Side-chain replacements in a nanobody designed against THEM4

The target is the acyl-coenzyme A thioesterase THEM4 from Clostridia.

Target sequence: MRQSNNRCFGCGDANPIGLHMQFQQDGDFLCSEVVVGSEYEGYQGVVHGGIVSTLLDEIMANHLYALGYTVMTAELQVRFIHPVPAGETIRLSSRIRTINRHNLYEAEAWATLPDGRVAARGQAKMLPLK

Starting nanobody, numbered sequentially along the chain: QVQLQESGGGLVQAGGSLRLSCAASGSIDPLDRNGWYRQAPGKEREQVAGIINGRILYYADSVKGRFTISRDNDTVYLQMNSLKPEDTAVYYCAANLGDENTGPGEYRYWGQGTQVTVSS

Every structure and binding outcome described here comes from computation rather than experimental measurement.

1. R55M/P104V/G105S is predicted to strongly disfavor complex formation relative to the starting design. In that design, Arg55 of CDR2 rests on the target's Ile99, while in CDR3 Pro104 lies against the target's Trp110 and Val118, and Gly105 grazes its Phe29. The replacements remove a charge and alter the backbone preferences of two adjacent loop positions. The mutant cannot be placed reliably on the target, and no single replacement can be blamed. The starting design remains the current lead.

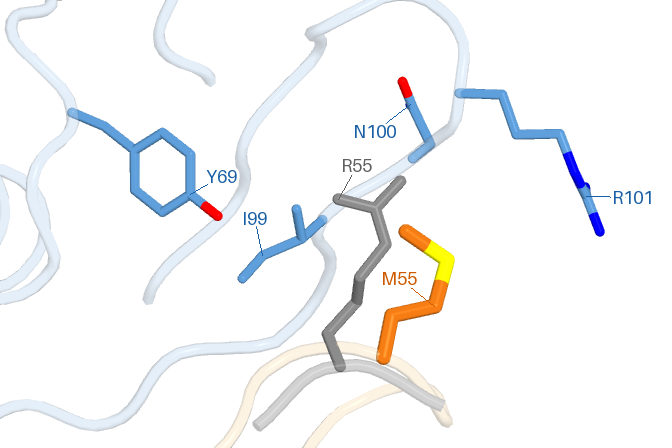
R55M is shown near target Tyr69, Ile99 and Asn100, with the mutant laid onto the earlier pose, the old side chain in gray, the new one in orange and target residues in blue. The close-ups each come from a single predicted structure, whose polar contacts are dashed; only those that persist from model to model count as bonds in the text.

2. From what the model says, Y58S greatly diminishes binding. Tyr58, in the nanobody's CDR2, lies across the target's Gln25, Gly27 and Asp28, where a strand runs into a loop. Glycine leaves the backbone exposed, a suitable surface for a flat ring. Serine keeps a hydroxyl but is probably too small to cover this patch. No dependable pose emerges, and the replacement is discarded.

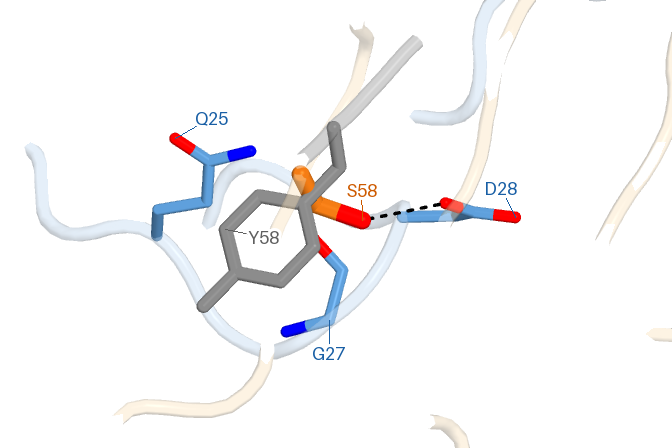
Y58S is shown beside target Gln25, Gly27 and Asp28.

3. The Y58Q mutant is predicted to bind far less strongly than the current lead. Glutamine reaches farther than serine and can form hydrogen bonds, yet the model again finds no convincing arrangement of the complex. Length and polarity apparently cannot substitute for the tyrosine ring over the target's Gly27 and Asp28, so Tyr58 stays.

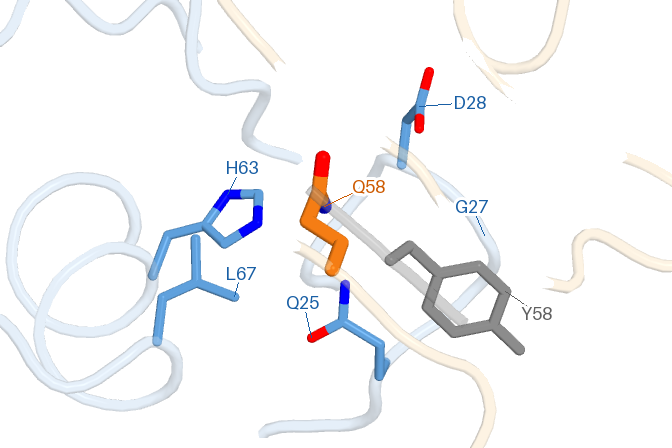
Y58Q is shown with target Gln25, Gly27, Asp28, His63 and Leu67.

4. As far as binding the target goes, P30S/G105N is predicted to be beneficial. Position 30, in CDR1, makes no persistent contact as either proline or serine. In CDR3, Gly105 only brushed the target's Phe29, whereas Asn105 packs against that ring and hydrogen-bonds to the target's Asp26 and Ser93. An amide can both donate and accept hydrogen bonds, which suits these neighbors. The new contacts plausibly outweigh the loss of Tyr58's packing on target Gln25, although an indirect contribution from Ser30 cannot be excluded. This mutant becomes the current lead.

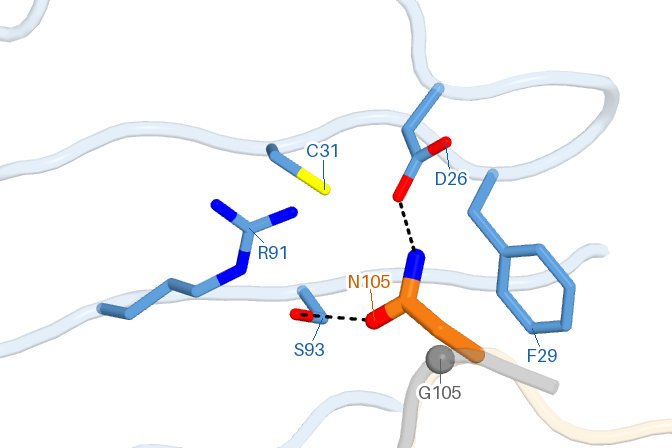
G105N is shown among target Asp26, Phe29, Cys31, Arg91 and Ser93.

5. Y58N is expected to weigh heavily against complex formation. In the current lead, Tyr58 still covers the target's Gly27 and Asp28, and with asparagine in its place the model settles on no trustworthy pose. Like serine and glutamine, asparagine offers polarity without a broad face, reinforcing the inference that the ring's packing matters. The replacement is dropped.

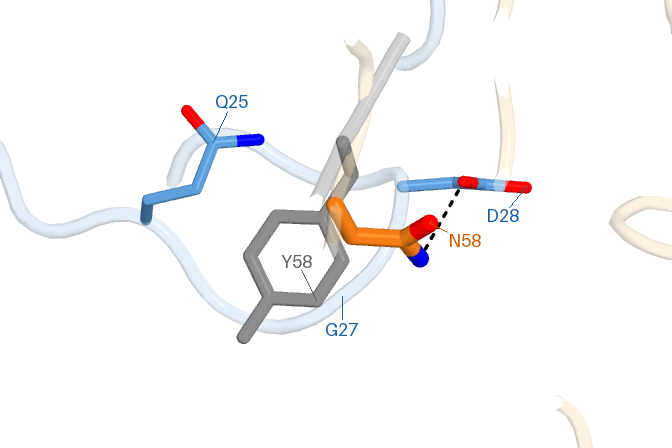
Y58N is shown next to target Gln25, Gly27 and Asp28.

6. According to the model, N53T likely diminishes binding. Asn53, in CDR2, makes only glancing contact with the target's Arg97, and Thr53 makes no lasting contact. The nanobody also shifts: its Ile52 leaves target Ile99, and its Asn105 loses the hydrogen bonds to target Asp26 and Ser93. A β-branched residue may change the shape of CDR2, so that a peripheral replacement disturbs distant contacts. Asn53 is retained.

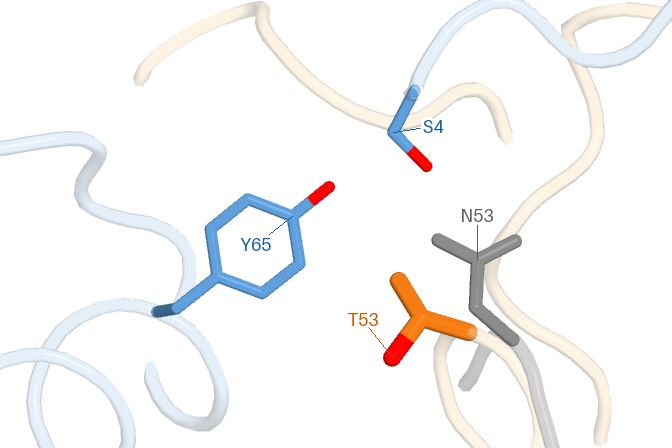
N53T is shown with target Ser4 and Tyr65, with the previous nanobody laid onto the new pose.

7. The E100D/Y107M mutant is computed to bind much more weakly than the current lead. Both positions lie in CDR3. Glu100 only skims the target's Arg95 and Arg97, but Tyr107 both packs on and hydrogen-bonds to the target's Asp28. Methionine has neither the ring nor the hydroxyl, making it the likelier cause, though the shorter acid at position 100 may contribute. The mutant has no credible pose and is set aside.

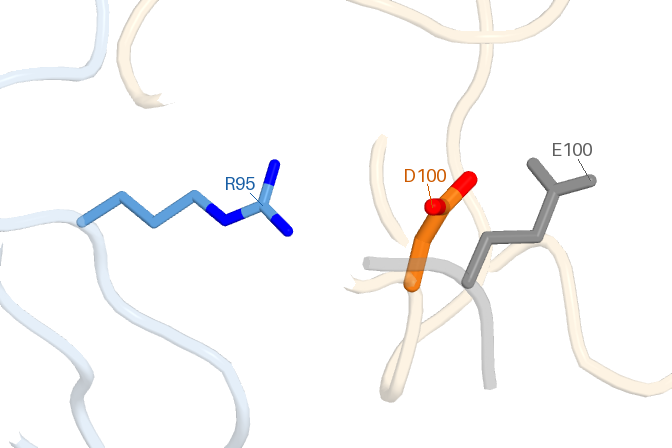
E100D is shown near target Arg95.

8. For binding to the target, R33S/G50N/E100D is predicted to be severely detrimental. Arg33, in CDR1, forms a salt bridge with the target's Asp28 and a hydrogen bond to the backbone of its Ile96, and packs on its Arg95 despite their like charges. Serine lacks the charge and reach for these interactions. Asn50 adds bulk in CDR2 where glycine just meets target Asp28, and Asp100 again shortens a marginal contact. With no reliable pose, these effects cannot be separated, and none of the replacements is kept.

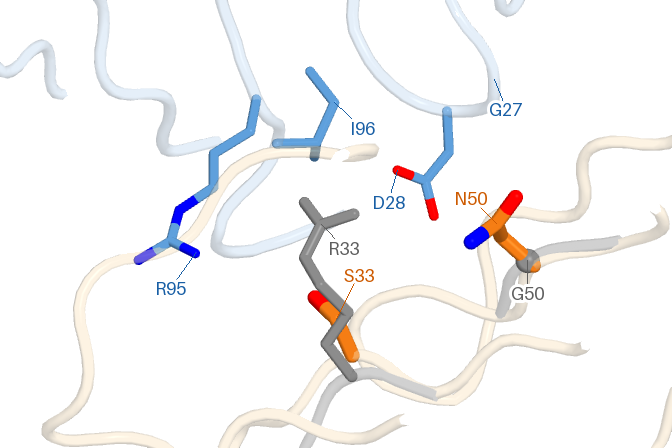
R33S and G50N are shown with target Gly27, Asp28, Arg95 and Ile96, with the mutant laid onto the earlier pose.

9. G50E/L97F/N105D likely disfavors complex formation by a wide margin. Glu50 would bring a negative charge close to the target's Asp28, and Asp105 would turn the amide that hydrogen-bonds to target Asp26 and Ser93 into another acid. Phe97 enlarges a CDR3 residue that has no consistent target contact. Repulsion from the acidic target loop is a reasonable explanation, but the model gives no firm pose against which to check it. The current lead is unchanged.

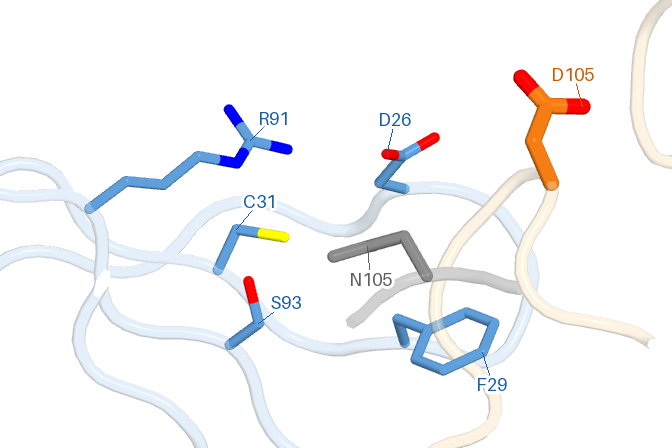
N105D is shown with target Asp26, Phe29, Arg91 and Ser93, with the mutant laid onto the earlier pose.

10. In the model, I52Y likely weakens binding. Ile52, in CDR2, packs on Arg97 and Ile99 of a target strand. Tyr52 instead packs on Arg97 and Thr98 and hydrogen-bonds to the backbone of both, giving up Ile99. The nanobody's Arg55 gains a hydrogen bond to target Tyr69, while its Leu57 loses contact with target Ile96. The added hydrogen bonds apparently do not repay the lost nonpolar packing on the two isoleucines, and tyrosine is not adopted.

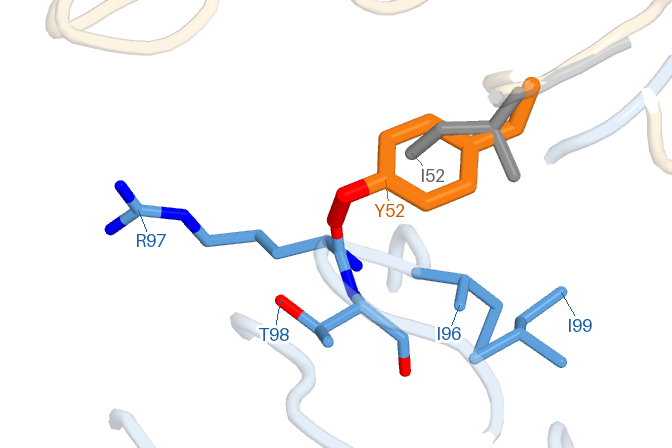
I52Y is shown against target Ile96, Arg97, Thr98 and Ile99.

11. The I52L mutant is predicted to bind more strongly than the current lead. Leucine keeps the contacts with target Arg97 and Ile99 and also reaches target Ile96. The nanobody's Leu57 loses Ile96, as it did with tyrosine, but here position 52 takes over that contact. Because leucine and isoleucine are isomers, the advantage probably lies in shape, with branching farther from the backbone fitting this strand better. The mutant becomes the current lead.

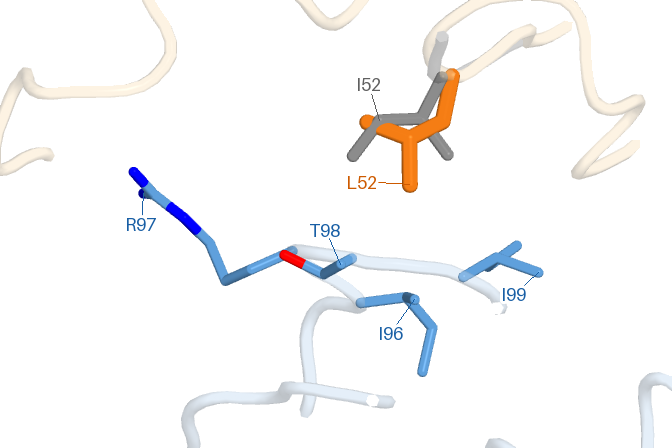
I52L is shown against target Ile96, Arg97, Thr98 and Ile99.

12. As far as predicted binding goes, L52I/T102L is detrimental. The restored Ile52 packs only on target Arg97, although the nanobody's Leu57 regains target Ile96. In CDR3, Thr102 hydrogen-bonded to target Arg95; Leu102 cannot, and instead bonds through its backbone to target Trp110. Undoing the previous replacement could itself explain the decline, so the effect of Leu102 is uncertain. Leu52 and Thr102 both stay.

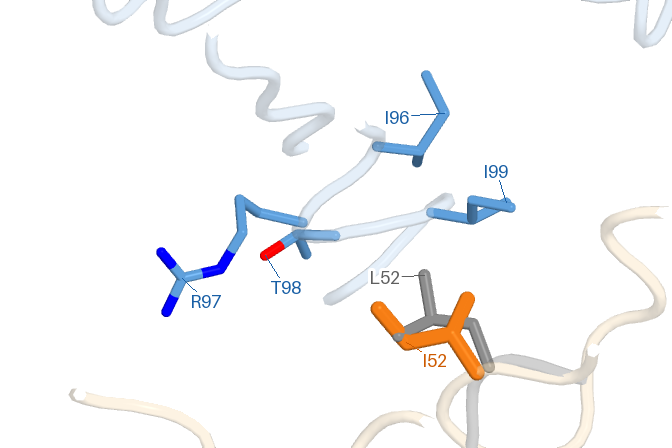
L52I is shown beside target Ile96, Arg97, Thr98 and Ile99.

13. N34L/N101T/P104V likely favors complex formation. Position 34 has no sustained target contact before or after. In CDR3, Thr101 trades asparagine's hydrogen bond to target Arg121 for light contact with Trp110, Val118 and Arg121, and Val104 merely grazes target Phe29, whereas proline packed on Trp110 and Val118. The nanobody repositions so that its Leu57, Tyr58 and Leu97 pack on target Ile96, Gln25 and Phe29, respectively. Its Arg33 loses target Arg95 and the Ile96 backbone, and its Gly98 loses a hydrogen bond to target Arg97. The gain may come from this redistributed packing, but no single replacement can be credited. All three pass into the current lead, which shows that Val104, also present in the first mutant, is tolerated in this setting.

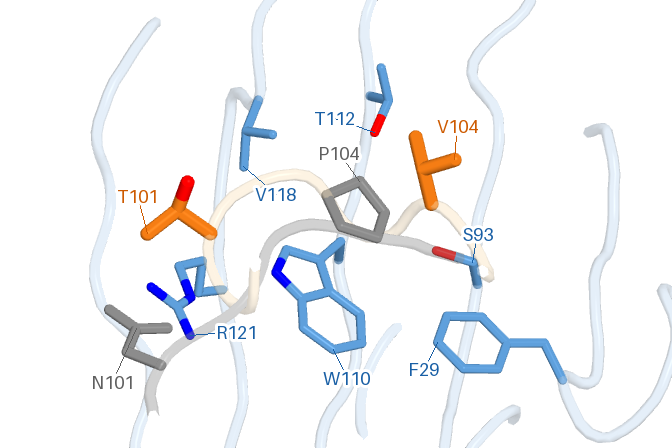
P104V and N101T are shown with target Phe29, Ser93, Trp110, Thr112, Val118 and Arg121.

14. From what the model says, R33K/Y58H/T102S sharply diminishes binding. Arg33 now pairs with target Asp28 and packs on Phe29; lysine keeps the charge but lacks the flat guanidinium group. His58 offers a smaller, more polar ring to target Gln25, Gly27 and Asp28, and Ser102 trims a residue that lightly touches target Trp110, Thr112 and Val118. No well-defined pose results. The earlier mutants at position 58 make histidine a suspect without isolating it, and the current lead stands.

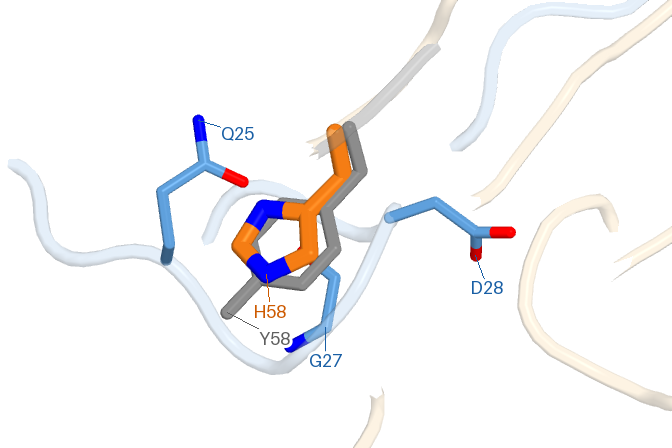
Y58H is shown with target Gln25, Gly27 and Asp28, with the mutant laid onto the earlier pose.

15. The T102I mutant is predicted to bind less strongly than the current lead. Whereas Thr102 sits lightly against target Trp110, Thr112 and Val118, the larger Ile102 packs on target Arg95, and the pose moves. The nanobody's Arg33, Gly98 and Asn105 recover hydrogen bonds to target Ile96, Arg97 and Asp26, respectively, but the packing that Leu57, Tyr58 and Leu97 gained in mutant 13 disappears. This near reversal suggests that the packing is worth more than those hydrogen bonds. Thr102 is kept.

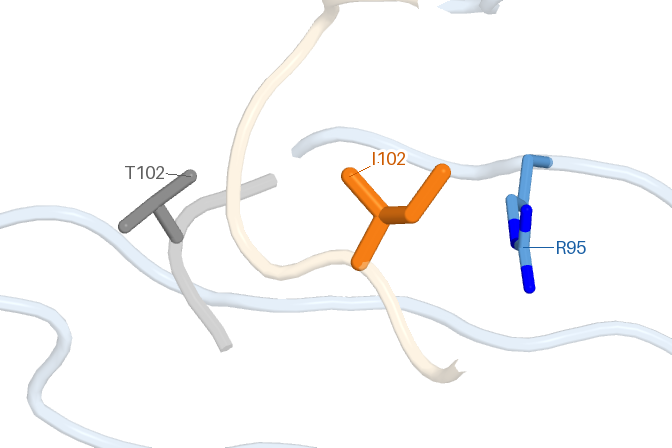
T102I is shown near target Arg95, with the previous nanobody laid onto the new pose.

The best design overall is mutant 13, which carries P30S/N34L/I52L/N101T/P104V/G105N. Its interface is modelled with confidence, and it is predicted to bind far better than the starting design.

Final sequence: QVQLQESGGGLVQAGGSLRLSCAASGSIDSLDRLGWYRQAPGKEREQVAGILNGRILYYADSVKGRFTISRDNDTVYLQMNSLKPEDTAVYYCAANLGDETTGVNEYRYWGQGTQVTVSS

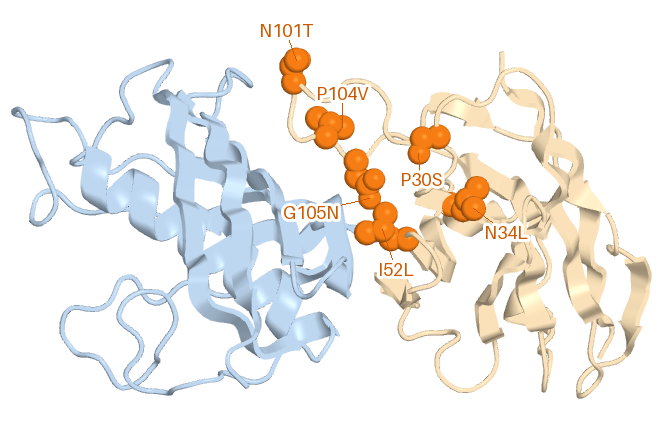
The whole final complex is shown with the target in pale blue, the nanobody in pale orange and the side chains that differ from the start as orange spheres.

The predictions favor a binder that surrounds the target's Asp28 with positive charge and hydrogen-bond donors, supplied here by Arg33, framework Gln47, Asn105 and Tyr107. They favor tyrosine at position 58 to cover target Gln25, Gly27 and Asp28, and an amide at 105 that also meets the target's Asp26 backbone and Phe29. Nonpolar packing completes the interface, with Leu52 on target Ile96 and Ile99, Leu57 on Asp28 and Ile96, the Arg55 side chain on Ile99, and Leu97 on Phe29 and Arg95. CDR3 adds backbone hydrogen bonds from Glu100 to target Trp110 and Arg121, and from Gly103 to target Ser93.

The predictions disfavor small or nonaromatic polar residues at binder position 58, tyrosine at 52, threonine at 53 and isoleucine at 102. Less certainly, since these changes appear only in combinations, they argue against replacing Arg33 or Tyr107 and against placing acids near the target's Asp26 and Asp28. Throughout, extra hydrogen bonds tend not to be favored when they come at the expense of well-fitted packing.